# Nanobody substitutions against a bacterial ABM domain-containing protein

The surface covered by the nanobody had a helical part, where alanines and leucines lay among charged side chains, and a neighbouring stretch of strand. It belonged to the target, a bacterial ABM domain-containing protein. All structures here were computed, and every verdict on binding was a prediction drawn from a modelled interface, not a measurement.

Target sequence: MITVLASITVKDGSMEEFLRIFKENVSAVLAEEGCIEYYPAIDTRTDLPPQIYQENTVTIIEKWQSLAALKAHLATAHMLAYKEATASMLETLSLKILENA

Starting nanobody: QVQLQESGGGLVQPGGSLRLSCAASGFSLSNALLYWVRQAPEKGLEWVSTIFYDGDSIYYKDSVKGRFTVSRDNAKNTLYLQMNSLKPEDAAQYYCAAETTQNGPFLLYRGQGTQVTVSS

Structure prediction before any mutation:
């Protein structure tokens, strides 16, 4: 089982449209073989000093049965369609691919 | 500056073969996630195959498995699609696409396409 944290920063003013397109794709992703969890999250402002707060940033919370399942996910028609629809909105993307310690 | 140019399309009979090429400039293919996609008239964009950075993780749409083969030549910076046993349903405009961080943020690029026609 692997956990993925995808950090996506979008261009100023693009968050609402990015989330709309992203959410339209979620049910297709959840139906993929080996998908355990898949949902978007945004930063919430708190008074906790260690917190890092990032504007215009979506964190995608994912769990997959295996790396093979994650790679198969990236090679699906609905993921390509999503990437094409959102490509102009992105500023940065980074991935953390994690396993239980 | 990133450019992808497809070529090798044409008219073939059912059961025939074609080899498509995608010449890349402005980035190295070994630094990109690469795709073949196609679009038939009155249809949406259809995923055909993906090849990952290492060149060893290759995925195909079920209907083309065993008939289509993706390969790349890093020295020529060119991606290939060998299409065998072509069927009328394979007729489409074929595009290569790439996602790379080599020229800034992770972005998706697509070429202008090459037409494949399969006549009965």
């Amino acid at each position: 089982m692997i956990t993925v944290l995808a950090s996506i920063t979008v261009k100023d003013g693009s968050m609402e449209e990015f989330l709309r397109i992203f959410k339209e794709n979620v049910s297709a992703v959840l139906a993929e073989e080996g998908c355990i969890e898949y949902y978007p999250a945004i930063d919430t402002r708190t008074d906790l000093p260690p917190q890092i707060y990032q504007e215009n940033t979506v964190t995608i919370i994912e769990k997959w049965q295996s790396l093979a399942a994650l790679k198969a996910h990236l090679a699906t028609a609905h993921m390509l369609a999503y990437k094409e629809a959102t490509a102009s909105m992105l500023e940065t993307l980074s991935l953390k691919i994690l396993e239980n310690a | 500056q990133v450019q992808l140019q497809e070529s090798g399309g044409g008219l073939v009979q059912p059961g025939g073969s074609l080899r498509l090429s995608c010449a890349a400039s402005g980035f190295s293919l070994s630094n990109a996630l690469l795709y073949w996609v196609r679009q038939a008239p009155e249809k949406g964009l259809e995923w055909v195959s993906t090849i990952f950075y290492d060149g060893d993780s290759i995925y195909y749409k079920d209907s083309v498995k065993g008939r289509f083969t993706v390969s790349r030549d890093n020295a020529k910076n060119t991606l290939y699609l060998q299409m065998n046993s072509l069927k009328p349903e394979d007729a489409a405009q074929y595009y290569c696409a790439a996602e790379t961080t080599q020229n800034g943020p992770f972005l998706l690029y697509r070429g202008q396409g090459t037409q494949v026609t399969v006549s009965s």

Residues are numbered sequentially along each chain, not by an antibody scheme. At the start, the binder's CDR2 loop lay against target K71, A72, L74 and A75. CDR1, CDR3 and several framework residues shared the region around target L80, K83 and E84, and CDR3 also reached target E91 and L93 on the strand. Each mutant was made from the best design so far, called the current lead, and compared with it.

## T50F/S57D

The T50F/S57D mutant was predicted to perform far worse than the current lead. In CDR2, T50 had rested on target A75 and S57 had hydrogen-bonded to target K71. The mutant could not be placed reliably on the target. Aspartate might seem a good partner for lysine, but phenylalanine may have been too bulky for the space beside A75.

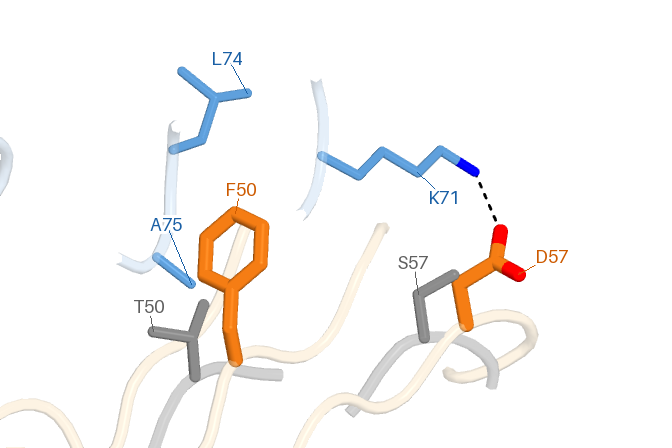
T50F/S57D near target K71, L74 and A75, with old side chains in gray, new ones in orange and target residues in blue. Dashes in these pictures mark polar contacts in a single prediction; the description keeps to bonds found in a majority of the models.

## L33Y/F52M

By the model's reckoning, L33Y/F52M was a far weaker binder than the current lead. L33 in CDR1 had only grazed target K83, while F52 in CDR2 had packed against target K71 and L74. No dependable complex emerged. Losing the flat ring at 52, adding one at 33, or both could have spoiled the fit.

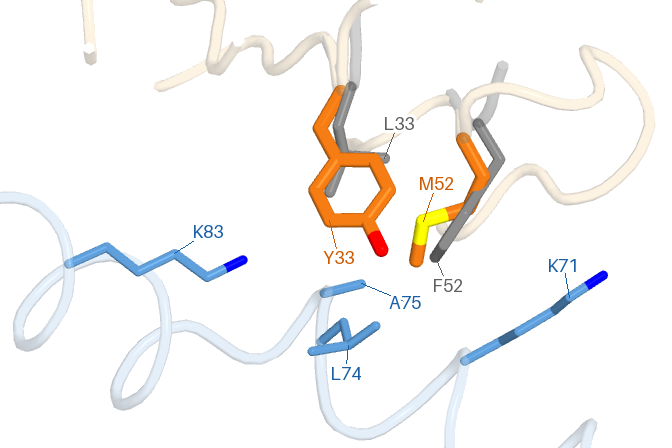
L33Y/F52M beside target K71, L74, A75 and K83.

## D54Q/Y59I

Once D54Q/Y59I was made, the binder was expected to grip far more loosely than the current lead. Within CDR2, D54 had scarcely reached target K71, whereas Y59 had spanned target K71, A72 and A75. The new contacts were uncertain, but a short, branched isoleucine would plausibly cover less helix than a tyrosine.

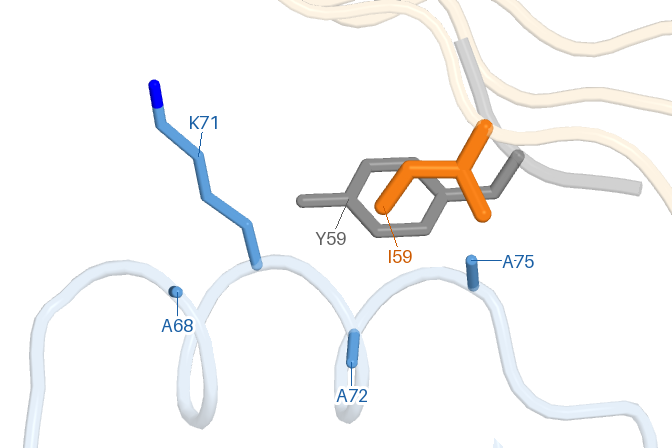
Y59I with target A68, K71, A72 and A75.

## F52Y/L108H

Predicted binding strength for F52Y/L108H seemed lower than for the current lead. The binder's F52 had touched target K71 and L74, and L108 in CDR3 had lain across target L80, K83 and E84. Both substitutions added polarity at packing positions, a possible cost, although the mutant's placement was too doubtful to confirm it.

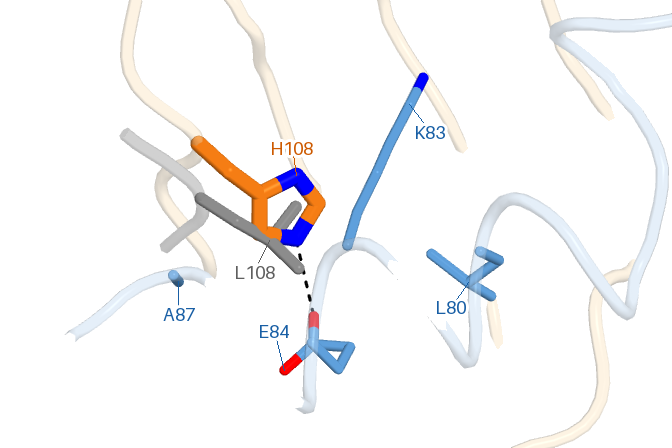
L108H with target L80, K83, E84 and A87.

## D54S/E99R

D54S/E99R yielded a far looser predicted binder than the current lead. The binder's D54 had been peripheral, but E99 in CDR3 had packed on target K83 and formed a salt bridge with it. No trustworthy arrangement was found for the mutant. Arginine probably replaced an attraction with repulsion between positive charges.

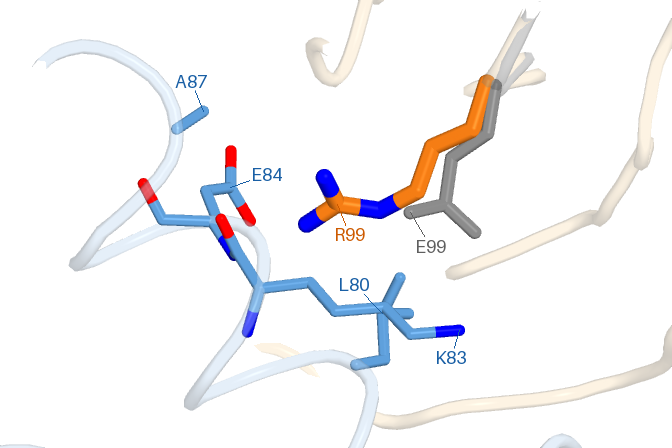
E99R, laid onto the earlier design's pose, near target L80, K83, E84 and A87.

## Y35Q/L108I

With Y35Q/L108I, the binder likely ranked below the current lead in predicted affinity. Y35 in CDR1 had packed on target L80 and hydrogen-bonded to K83; glutamine merely brushed target L74 and L80. At binder position 108, isoleucine kept the contact with target K83 but gave up L80 and E84. Both changes thinned the cover over L80, suggesting that shape mattered as well as hydrophobicity.

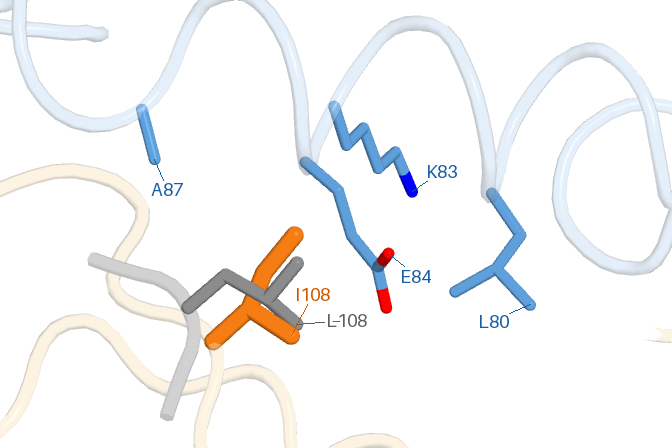
L108I beside target L80, K83, E84 and A87.

## S57W/F106W

Against the target, S57W/F106W was computed to fare far worse than the current lead. The binder's S57 had offered a hydrogen bond to target K71, and F106 in CDR3 had leaned on target L93. Either tryptophan may have been hard to accommodate, but without a credible complex the cause stayed open.

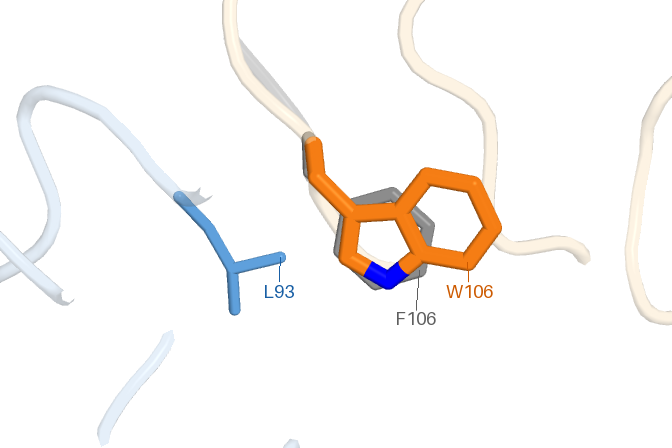
F106W next to target L93.

## T50Y/Y59R

The model judged T50Y/Y59R a much weaker binder than the current lead. Both original CDR2 residues had contacted target A75, and the mutant's position was unresolved. Tyrosine at 50 may have crowded the helix, as suspected for phenylalanine, while arginine at 59 would have brought positive charge near target K71.

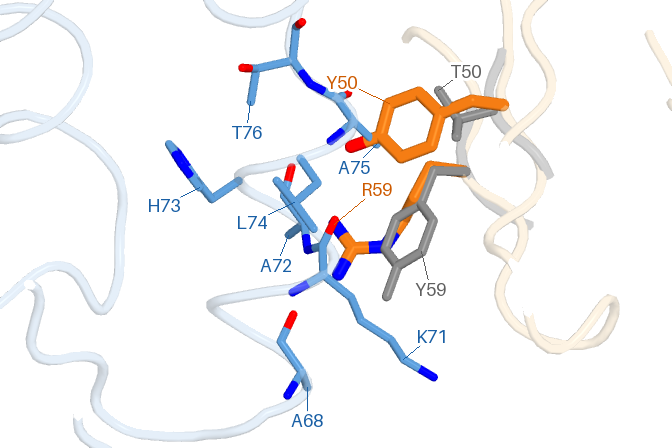
T50Y/Y59R, superposed on the earlier design's pose, with target residues including K71, A72 and A75.

## T50Y/F52E

With T50Y/F52E in place, the predicted grip was far looser than that of the current lead. The binder's T50 and F52 had together covered target K71, L74 and A75. No new contacts could be assigned with confidence. Besides the added bulk at 50, glutamate was probably a poor neighbour for the nonpolar L74, whatever its attraction to K71.

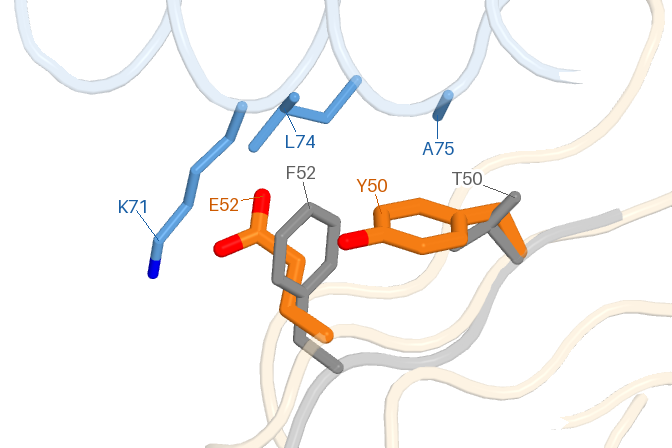
T50Y/F52E, laid onto the earlier design's pose, near target K71, L74 and A75.

## D56I/P105I

Computed binding strength for D56I/P105I appeared higher than for the current lead. Position 56 in CDR2 had no stable target contact before or after. In CDR3, P105 had packed on target E91, and isoleucine only skimmed target E91 and T92.

The gains came next door: binder G104 formed a backbone-to-backbone hydrogen bond with target L93, and binder F106 reached target A87. Removing proline's constraint may have let the loop settle against the strand, although neither substitution was tested alone. Both were carried forward in the new lead.

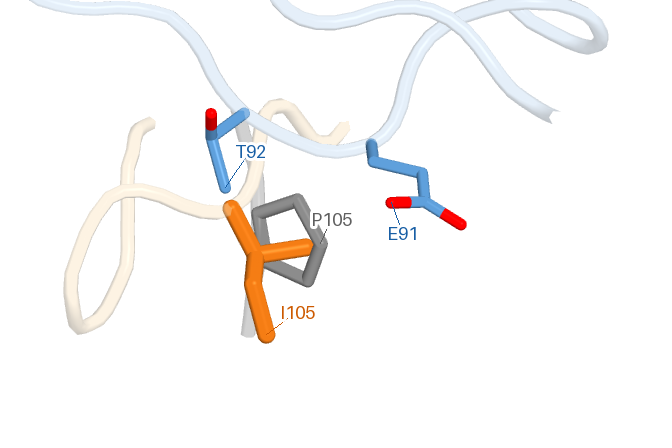
P105I beside target E91 and T92.

## G104I/I105H

G104I/I105H gave a looser modelled binder than the current lead, which was retained. In CDR3, I104 packed on target T92 and H105 hydrogen-bonded to the backbone of target E91, which I105 had hardly touched. However, the backbone bond from binder position 104 to target L93 disappeared, and the new contacts apparently did not repay that loss.

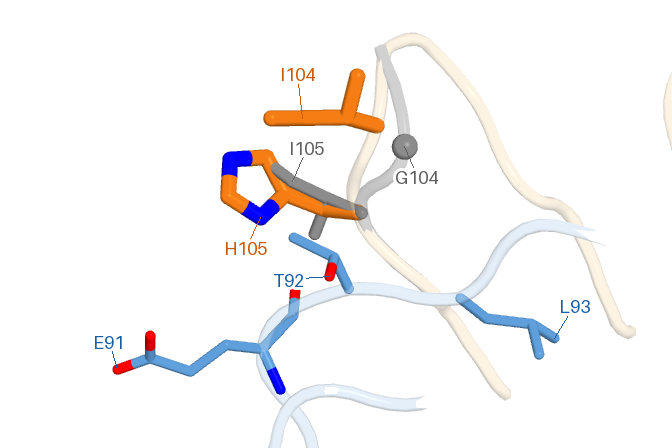
G104I/I105H along target E91, T92 and L93.

## L33M/L107S

With L33M/L107S, the design likely stood above the current lead in predicted binding. In CDR1, L33 had made only glancing contact with target L74 and K83, whereas methionine packed on L74. Binder T50 also gained a hydrogen bond to the backbone of target A75. Position 107 in CDR3 held no lasting contact in either form. Methionine's flexible reach offered a plausible explanation, but a contribution from serine could not be excluded. This mutant became the current lead.

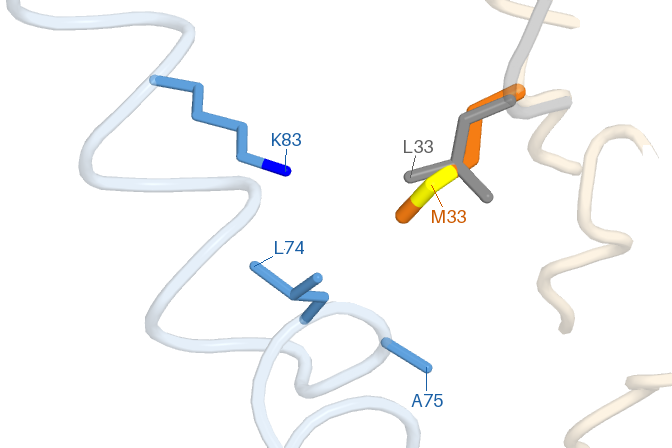
L33M with target L74, A75 and K83.

## F52Q/E99Y

In the prediction, F52Q/E99Y performed far worse than the current lead. It removed the CDR2 ring that had lain on target K71 and L74, along with the CDR3 carboxylate paired with target K83. The mutant had no reliable placement, and either loss might have been responsible.

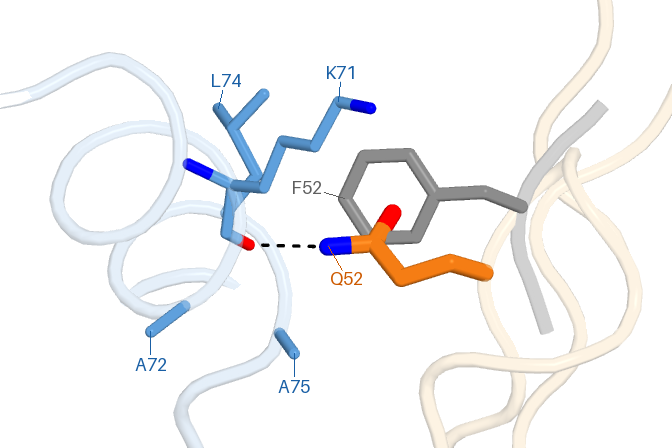
F52Q near target K71, A72, L74 and A75.

## M33Y/L108E

By the model's estimate, M33Y/L108E bound far more weakly than the current lead. Binder M33 had touched target L74, and binder L108 had covered target L80, K83 and E84. The new geometry was uncertain. A rigid tyrosine may not have fitted at 33, and glutamate at 108 would have put negative charge beside the target's L80 and E84.

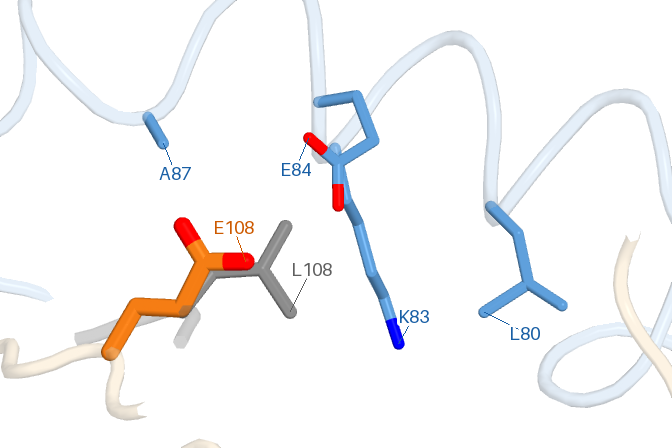
L108E with target L80, K83, E84 and A87.

## F52V/F106H

After F52V/F106H, the binder was expected to hold the target far more loosely than the current lead did. Valine in CDR2 retained target K71 but lost L74. In CDR3, F106 had by now packed on target K83, A87, L90 and L93, and histidine kept only the leucines. Binder S57 also lost its hydrogen bond to target K71, while framework W47 gained contact with target L80. The smaller side chains seemed to leave too much surface uncovered.

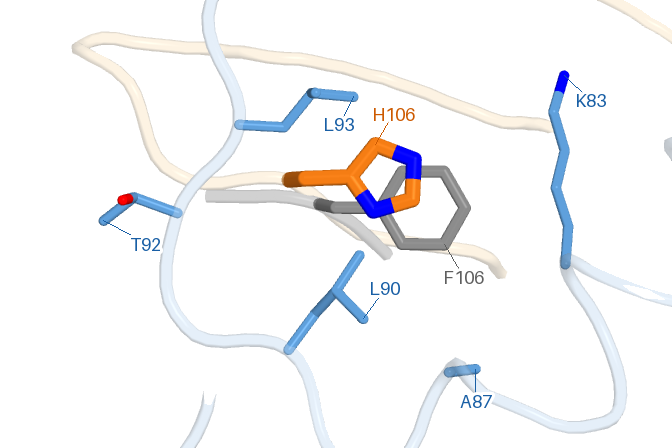
F106H among target K83, A87, L90, T92 and L93.

## Y59D/T101H

Modelled binding strength for Y59D/T101H seemed far lower than for the current lead. Binder Y59 had stretched over target K71, A72 and A75, while T101 in CDR3 had hardly met target L93. No convincing complex was obtained. Aspartate probably suited the alanine surface poorly, though histidine may also have interfered.

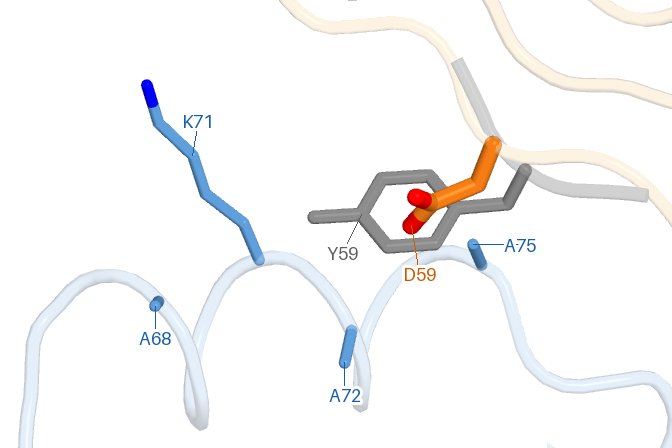
Y59D beside target A68, K71, A72 and A75.

## F52D/L108D

F52D/L108D produced a far looser predicted binder than the current lead. The original binder residues had shielded target L74 and L80, respectively, along with nearby lysines. The mutant's contacts could not be established, but short, charged aspartates are costly to remove from water and would be poor covers for leucine.

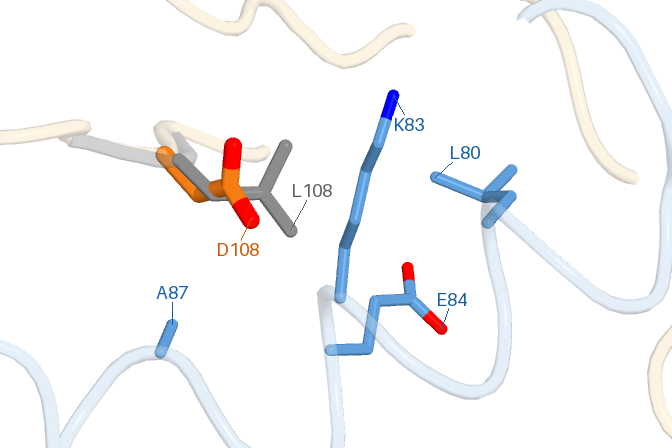
L108D, superposed on the earlier design's pose, near target L80, K83, E84 and A87.

## S57Y/G104H

With S57Y/G104H, the binder likely ranked above the current lead in predicted affinity. In CDR2, position 57 traded its hydrogen bond to target K71 for packing on that residue. In CDR3, H104 packed on target T92 and S94 while preserving the backbone bond to L93, which G104I/I105H had lost.

Nearby, binder Y59 left target K71 and gained a hydrogen bond to the backbone of target A72, and binder F52 lost target L74. Extra packing with the strand bond intact may explain the net gain. Both substitutions were kept.

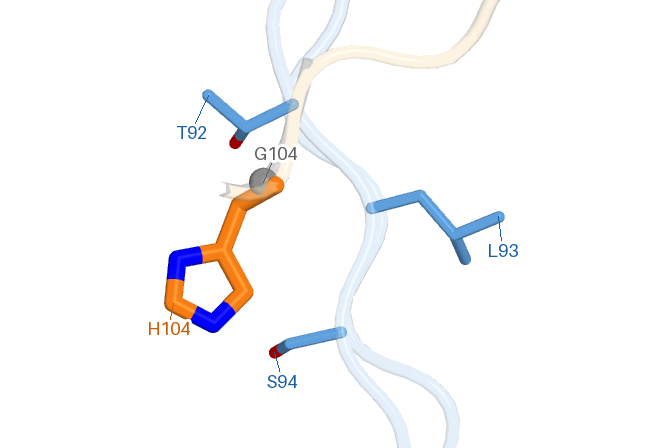
G104H along target T92, L93 and S94.

## F52L/Y59P

Against the target, F52L/Y59P was predicted to do far worse than the current lead. In CDR2, L52 still packed on target K71, but P59 kept only target A75, losing both packing and the hydrogen bond at A72. Binder Y57 spread onto target A72 and A75 without rescuing the result. Proline may also have strained the binder's backbone.

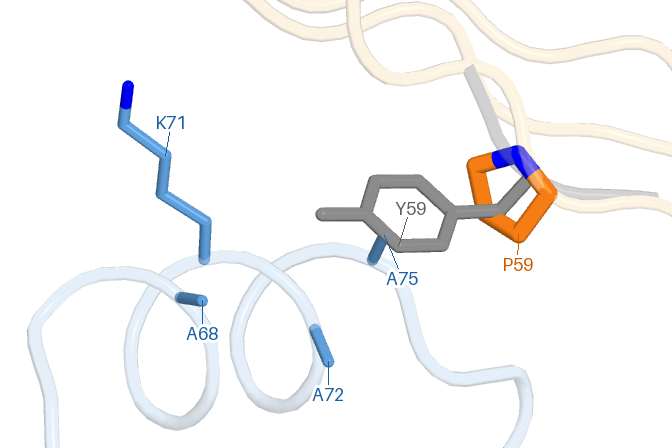
Y59P with target A68, K71, A72 and A75.

## The final design: L33M/D56I/S57Y/G104H/P105I/L107S

The best design overall combined D56I/P105I, L33M/L107S and S57Y/G104H. It ranked far above the start in predicted binding, and its interface was modelled with confidence.

Final sequence: QVQLQESGGGLVQPGGSLRLSCAASGFSLSNAMLYWVRQAPEKGLEWVSTIFYDGIYIYYKDSVKGRFTVSRDNAKNTLYLQMNSLKPEDAAQYYCAAETTQNHIFSLYRGQGTQVTVSS

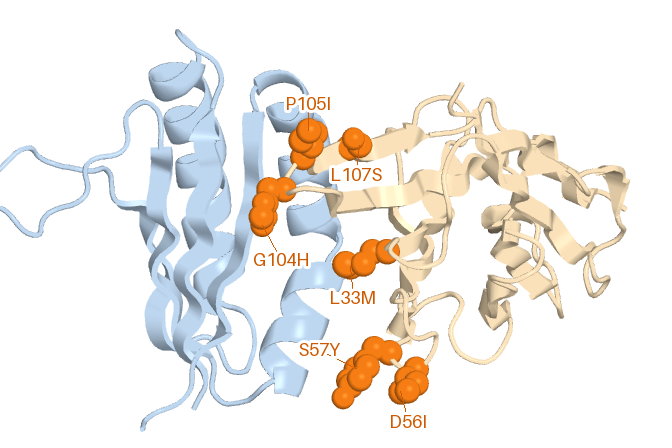
The whole final complex, with the target in pale blue, the binder in pale orange and the side chains that differ from the start as orange spheres.

## What this target wants from a binder

Because substitutions came in pairs, preferences at single positions remained inferences. Over target K71 to A75, the predictions favored aromatic residues at binder positions 52, 57 and 59, a small threonine at 50 and a flexible methionine at 33. Binder D54 added a salt bridge to target K71 in the final complex.

Around target L80, K83 and E84, they favored binder Y35 for packing and a hydrogen bond, E99 for its negative charge and L108 for nonpolar cover. Toward the strand, they favored binder F106 against target K83, A87, L90 and L93, and a CDR3 backbone bonded to target L93, achieved here with H104 and I105.

The predictions went against mutants that put rings at binder position 50 or tyrosine at 33, replaced Y35, F52, Y59 or F106, removed the acid at 99, or exchanged L108, especially for an acid. They favored keeping those central side chains and adding packing around them while preserving the backbone hydrogen bonds.